The target is an HTH hxlR-type domain-containing protein from Pseudomonadota.

Target sequence: MALFDLLGRHWAMGVLWTLNEIGPSTFRRLQDECETISPATLNKRLKELQVAGFVHRAEGGYATTELGRDLYERLRPLGEFSKDWARHLSNL

Starting minibinder sequence: SSDEEDLEAVEILQQAALQFLLFQFRRAYGKKMSEEEMEKLEKKLEKKFKEAVKKLSPEQIEELKEAIRKYGPKGDFDVLIKKVFKLLMENE

The predicted pose of the binder on its target:
Amino acid sequence: MALFDLLGRHWAMGVLWTLNEIGPSTFRRLQDECETISPATLNKRLKELQVAGFVHRAEGGYATTELGRDLYERLRPLGEFSKDWARHLSNL
Amino acid sequence: SSDEEDLEAVEILQQAALQFLLFQFRRAYGKKMSEEEMEKLEKKLEKKFKEAVKKLSPEQIEELKEAIRKYGPKGDFDVLIKKVFKLLMENE
């Protein structure tokens, strides 16, 4: 359940998802790709994702671990399902 | 008691599912509308999600508890989040 606590935090999944899609990234590049995230929030989420074993520091900046990529790949198909339901609830 | 721990686990899972839903919604539609419009729709979606959670029957909550016990130790996070969405959709 500790992972679900992390995933329930603002931007936690967004940061993990972005890193999986764009690859190894500096803090500034990742902040730009996430657009509205504050620097303080991004720094905190990256530390938490590192402690959880999903992100590590590499020469190119922050990168996903094998575990972080596995989580992303398992959640990716669910994204299509959740988008349809969200659209329905929001009347789009 | 273990029932109180199970209920806390259900609530943590529900929060993770909500954040996944909000993230996927913003990812799908964030570039198609203003930030003001997006925030309005996210608040509406969060309200609808919370209303749907309150409609879960005792039997549906027990299904979530059983799923957490079965799939949580295995790290099957996608299965658990999908289970939340499926149960909420059953009550629509």
């Amino acid at each position: 359940m500790a992972l679900f606590d992390l995933l329930g935090r603002h931007w936690a999944m967004g940061v993990l998802w972005t890193l999986n899609e764009i690859g190894p990234s500096t803090f500034r590049r990742l902040q730009d790709e996430c657009e509205t995230i504050s620097p303080a929030t991004l720094n905190k989420r990256l530390k938490e994702l590192q402690v959880a074993g999903f992100v590590h520091r590499a020469e190119g900046g922050y990168a996903t671990t094998e575990l972080g990529r596995d989580l992303y790949e398992r959640l990716r198909p669910l994204g299509e399902f959740s988008k349809d339901w969200a659209r329905h609830l929001s009347n789009l | 008691s273990s029932d109180e721990e199970d209920l806390e686990a259900v609530e943590i899972l529900q929060q993770a599912a909500l954040q996944f839903l909000l993230f996927q919604f913003r990812r799908a539609y964030g570039k198609k509308m203003s930030e003001e419009e997006m925030e309005k729709l996210e608040k509406k979606l969060e309200k609808k999600f919370k209303e749907a959670v309150k409609k879960l029957s005792p039997e549906q909550i027990e299904e979530l508890k059983e799923a957490i016990r079965k799939y949580g130790p295995k790290g099957d996070f996608d299965v658990l989040i999908k289970k939340v969405f499926k149960l909420l959709m059953e009550n629509e």

However plausible, all structures and binding effects here are computed predictions, not measurements.

## Mutant 1: E92H

Is E92H predicted to be a gain-of-affinity replacement?

No, modelled affinity is about the same. In the binder's tail, E92 grazes target W85, H88 and L89, while histidine hydrogen-bonds to H88. Binder G75 loses its backbone hydrogen bond to target R74, perhaps cancelling the benefit. The starting design remains the template, the best design so far.

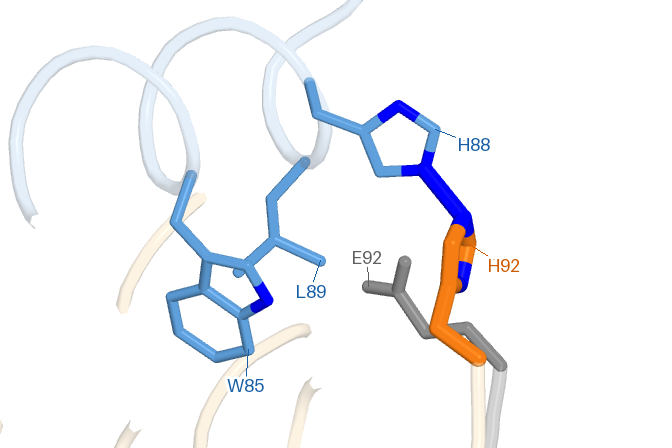
E92H, with the old side chain gray, the new one orange, and target W85, H88 and L89 blue. Throughout, dashed lines are the polar contacts of just the one model drawn; the text counts only contacts that most of the models share.

## Mutant 2: F20A

Relative to the template, is F20A predicted to bind more tightly or more loosely?

Far more loosely, in the prediction. On binder helix 1, F20 nestles against target M13, W17, L75, L78, G79 and S82. Alanine probably leaves this largely hydrophobic pocket empty, and the binder can no longer be placed reliably.

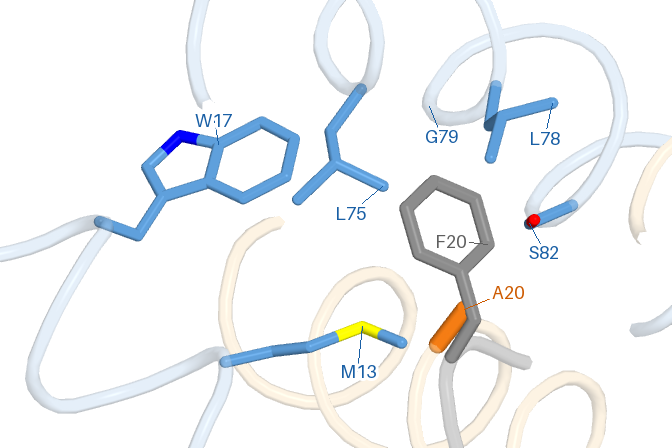
F20A with target M13, W17, L75 and L78.

## Mutant 3: I12K, D78G

Does I12K with D78G retain, exceed or fall short of the template's predicted binding?

Predicted binding far exceeds it, making this the new template. On helix 1, I12 touches target M1, F4 and D5; lysine gives up F4 but forms a salt bridge with D5. On helix 4, glycine forfeits D78's salt bridge to target R74. The new charge pair may help, but neither replacement is tested alone.

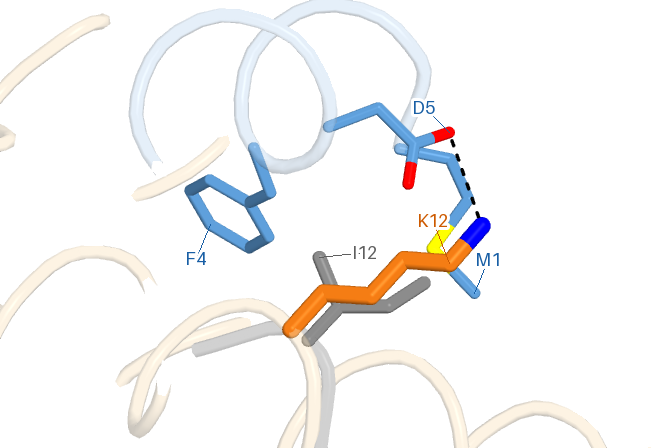
I12K with target M1, F4 and D5.

## Mutant 4: D76R

Can you tell whether D76R improves predicted affinity?

No, predicted affinity drops sharply. Binder loop residue D76 forms a salt bridge with target R74. Arginine hardly reaches that residue and probably repels it.

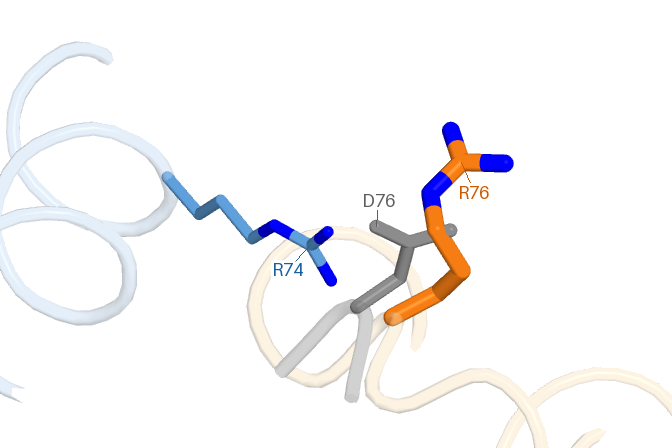
D76R with target R74.

## Mutant 5: Q24F, F77I

Do Q24F and F77I together bring a predicted gain in affinity?

No, they reduce computed affinity. On helix 1, Q24 meets target W17, G79 and S82, and phenylalanine loses S82. On helix 4, F77I keeps target F4 and L7 but trades L3 and L71 for L75. Binder R27 also leaves target W17. Either replacement could be responsible.

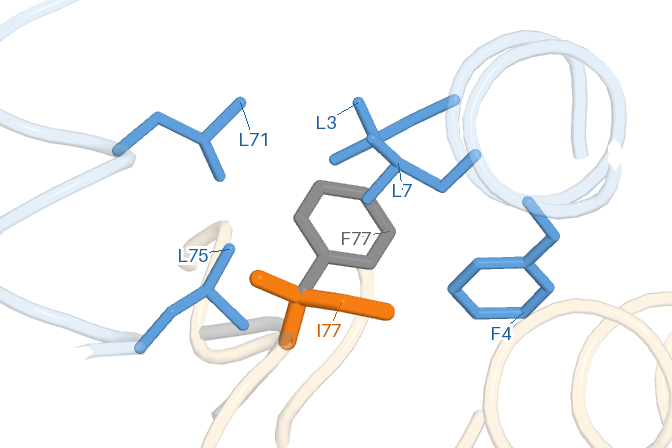
F77I with target L3, F4, L7, L71 and L75.

## Mutant 6: K44V, G78E, L80Y

Is the mutant with K44V, G78E and L80Y expected to be a tighter or looser binder?

A much looser one is expected. On helix 2, valine loses K44's hydrogen bond to the backbone of target S90. Glutamate leans on target R74 and L78, which glycine only brushes, and tyrosine keeps leucine's contact with target F4. The lost hydrogen bond or added bulk may contribute.

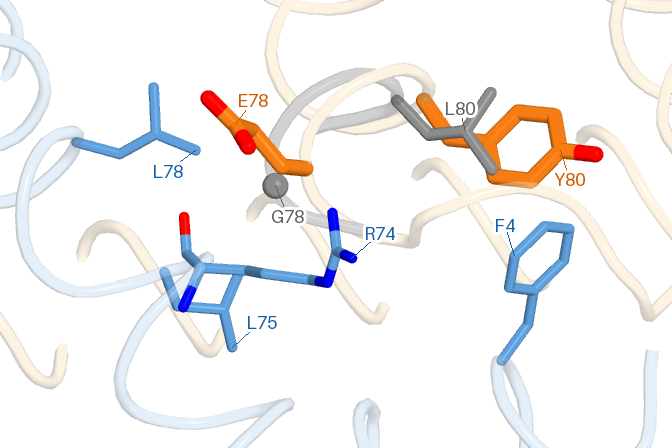
G78E and L80Y with target F4, R74, L75 and L78.

## Mutant 7: F77I

Does F77I alone retain, exceed or fall short of the template's modelled binding?

It exceeds it in the model and becomes the template. Isoleucine keeps target F4, L7 and L71 and exchanges L3 for L75, so its branched shape may suit this hydrophobic patch better than a ring. This points to Q24F as the liability in mutant 5.

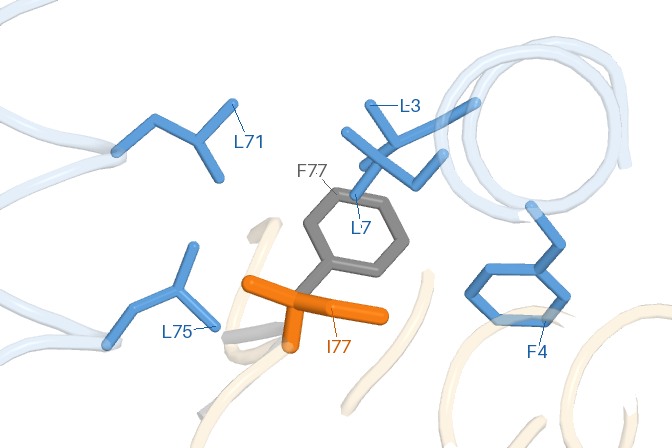
F77I among target L3, F4, L7, L71 and L75.

## Mutant 8: L13M, F20D, L21A

Would you expect L13M, F20D and L21A to improve affinity?

No, predicted affinity falls steeply. All three sit on helix 1. Methionine still touches target F4, but alanine keeps only W85 of leucine's target partners S82, W85 and A86. Aspartate hydrogen-bonds to target S82 while losing W17, L75 and L78. Placing a charge in that greasy pocket is probably costly.

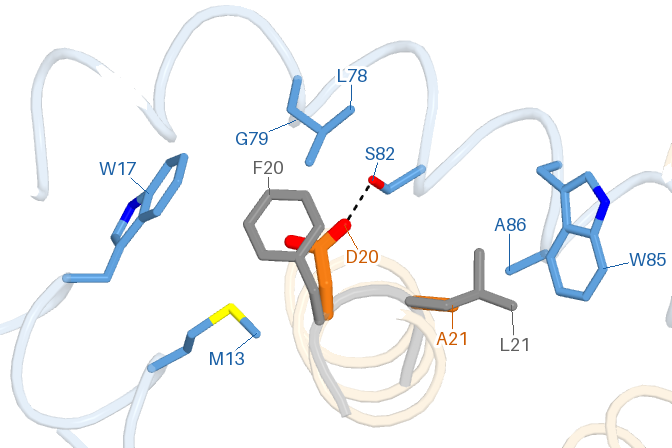
F20D and L21A with target M13, W17, S82, W85 and A86.

## Mutant 9: I77Y

Is I77Y a gain-of-affinity replacement in the model?

No, it greatly reduces modelled affinity. Tyrosine picks up target L3 but loses L7 and L75. Its rigid ring and polar hydroxyl likely fit poorly among these leucines.

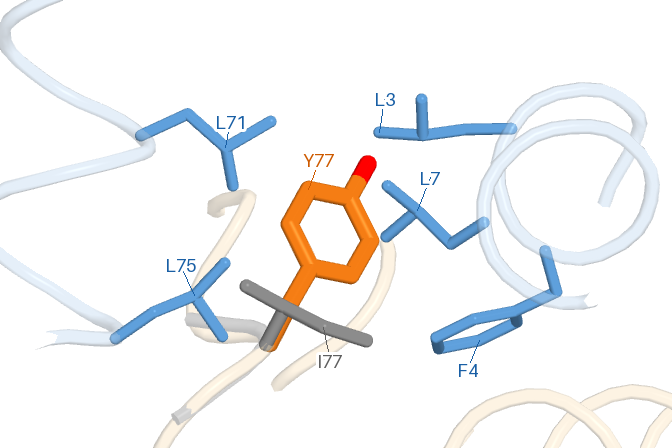
I77Y with target L3, F4, L7, L71 and L75.

## Mutant 10: Q24L, R27E, I77V

Do Q24L, R27E and I77V make predicted binding tighter or looser?

Far looser, by prediction. Leucine swaps target S82 for K83, and valine keeps all of isoleucine's partners. On helix 1, glutamate loses R27's contact with target W17, and the salt bridge from binder K31 to target E35 disappears. These losses may matter, though no replacement is isolated.

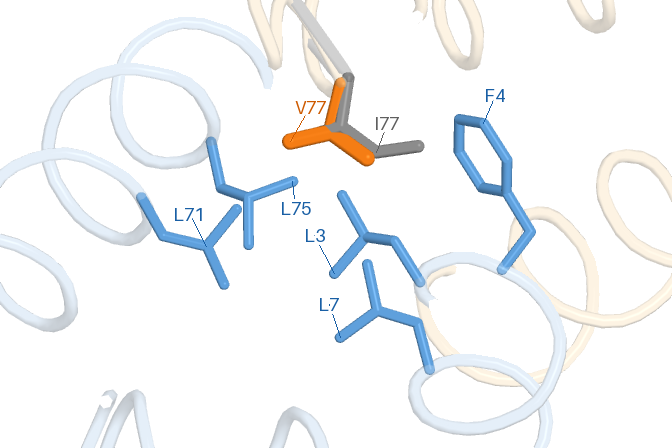
I77V with target L3, F4, L7, L71 and L75.

## Mutant 11: K82N

Does K82N retain, exceed or fall short of the template's computed binding?

Computed binding is roughly retained, and the template keeps lysine. Both side chains rest against target L78 from helix 4, suggesting that this contact needs no charge.

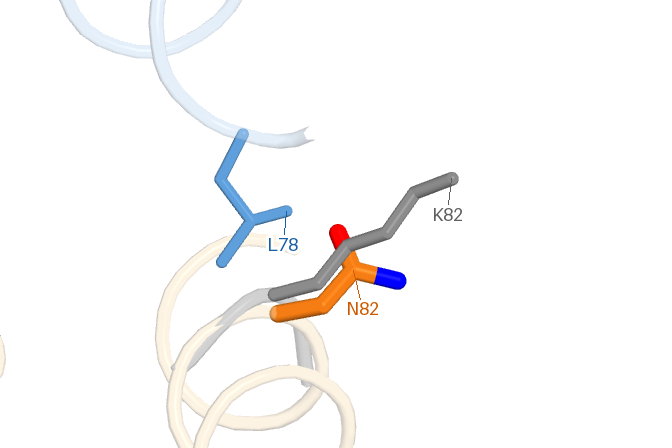
K82N with target L78.

## Mutant 12: F20Y, G78D

Can you say whether F20Y with G78D improves predicted affinity?

No, predicted affinity drops substantially. Tyrosine keeps phenylalanine's contacts and hydrogen-bonds to the backbone of target L75 and G79. Aspartate lies against target R74 and L75 without restoring the earlier salt bridge. Burying these polar groups may cost more than their contacts repay.

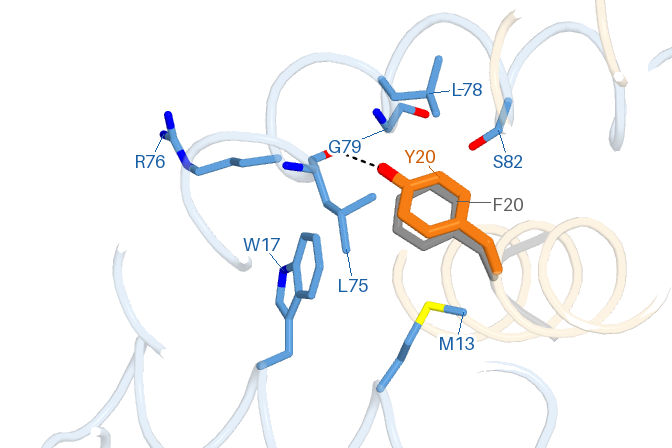
F20Y with target M13, W17, L75, L78, G79 and S82.

## Mutant 13: L45I

Is L45I predicted to be a gain-of-affinity replacement?

Yes, modelled affinity improves, and this becomes the template. Both side chains reach from helix 2 to target A86, L89 and S90, so direct contacts do not explain the gain. Shifts elsewhere may contribute: binder F25 meets target R87, and binder R26 hydrogen-bonds to target T36.

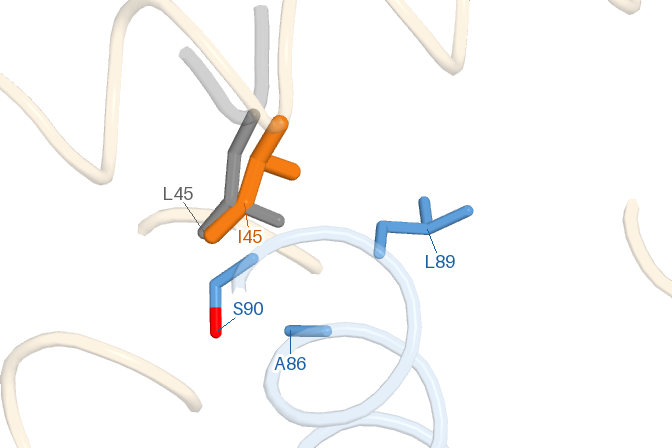
L45I with target A86, L89 and S90.

## Mutant 14: M33F, L41A, A52L

Relative to the template, do M33F, L41A and A52L give tighter or looser predicted binding?

Tighter binding is predicted, and all three join the template. Loop residue F33 reaches target L92, and L52 on helix 2 reaches target W85, where their predecessors make no lasting contact. L41A, also on helix 2, largely withdraws from target S90. The added hydrophobic contacts plausibly help, but the credit belongs to the set.

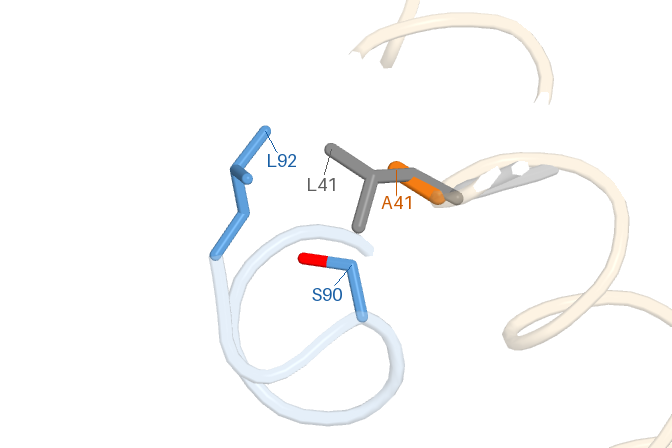
L41A with target S90 and L92.

## Mutant 15: K44L

Does K44L retain, exceed or fall short of the template's predicted binding?

Predicted binding is about retained, so the template stands. Leucine keeps lysine's contact with target S90 and adds N91, polar partners that probably offer a hydrophobic side chain little.

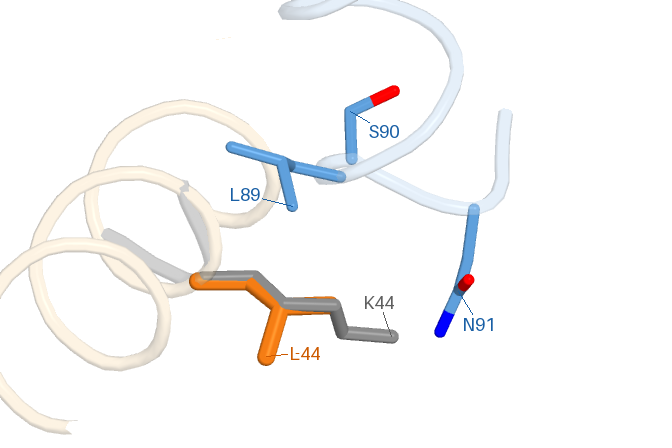
K44L with target L89, S90 and N91.

## Mutant 16: Q19K, A28R, D76R

Would you expect Q19K, A28R and D76R to improve affinity?

No, computed affinity plunges. On helix 1, positions 19 and 28 still touch target G8 and K83, respectively. D76R replaces a salt bridge with a positive charge beside target R74. Given mutant 4, that alone could explain the fall.

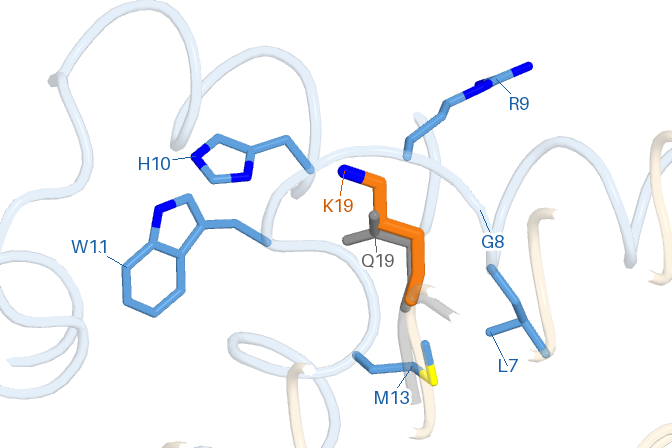
Q19K with target G8, R9, H10 and W11.

## Mutant 17: A16V, Y29F, K44R

Do A16V, Y29F and K44R bring a predicted gain in affinity?

No, modelled affinity is essentially unchanged, and the template stays. On helix 1, valine adds target F4 and M13 to alanine's contact with L7, while phenylalanine keeps tyrosine's partners, target K83 and R87. Arginine hydrogen-bonds to the backbone of target S90. Why the extra contacts bring no gain is unclear.

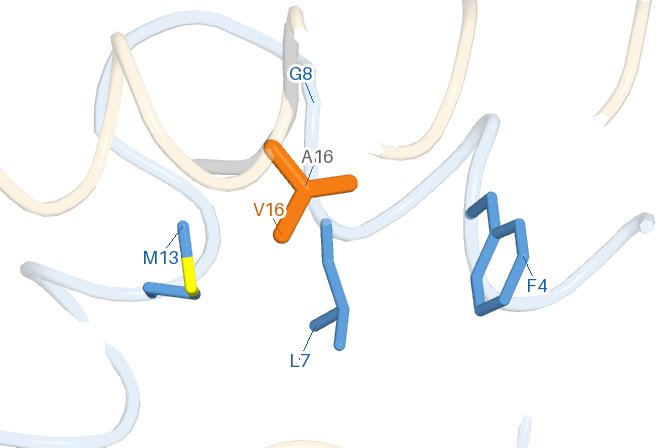
A16V with target F4, L7, G8 and M13.

## What the predictions favor

The best design overall is mutant 14, predicted to bind far better than the start. It carries I12K, M33F, L41A, L45I, A52L, F77I and D78G.

Final sequence: SSDEEDLEAVEKLQQAALQFLLFQFRRAYGKKFSEEEMEKAEKKIEKKFKELVKKLSPEQIEELKEAIRKYGPKGDIGVLIKKVFKLLMENE

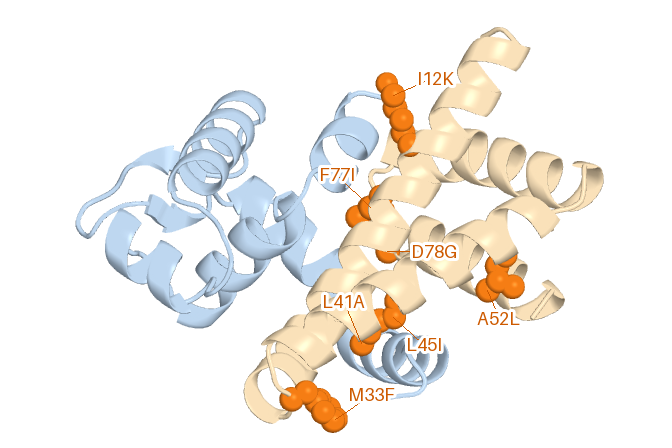
The final complex, with the target pale blue, the binder pale orange and side chains that differ from the start as orange spheres.

The predictions favor a hydrophobic interface supported by complementary charge. The clearest preferences are binder F20 in the pocket lined by target M13, W17, L75 and L78; binder I77 against target F4, L7, L71 and L75; and an acidic binder D76 opposite target R74. On the binder, isoleucine also beats leucine at 45, and glutamine beats phenylalanine at 24.

Other choices are supported only as sets: binder K12 near target D5 together with G78 on helix 4, and hydrophobic F33 and L52 against target L92 and W85 together with a small binder A41. Binder position 44 tolerates leucine, and 82 tolerates asparagine.

The predictions disfavor alanine at binder position 20, aromatic rings at 77 and positive charge at 76. Combinations that put a polar group at 20 or an acid at 78 also fare poorly, even when they add hydrogen bonds.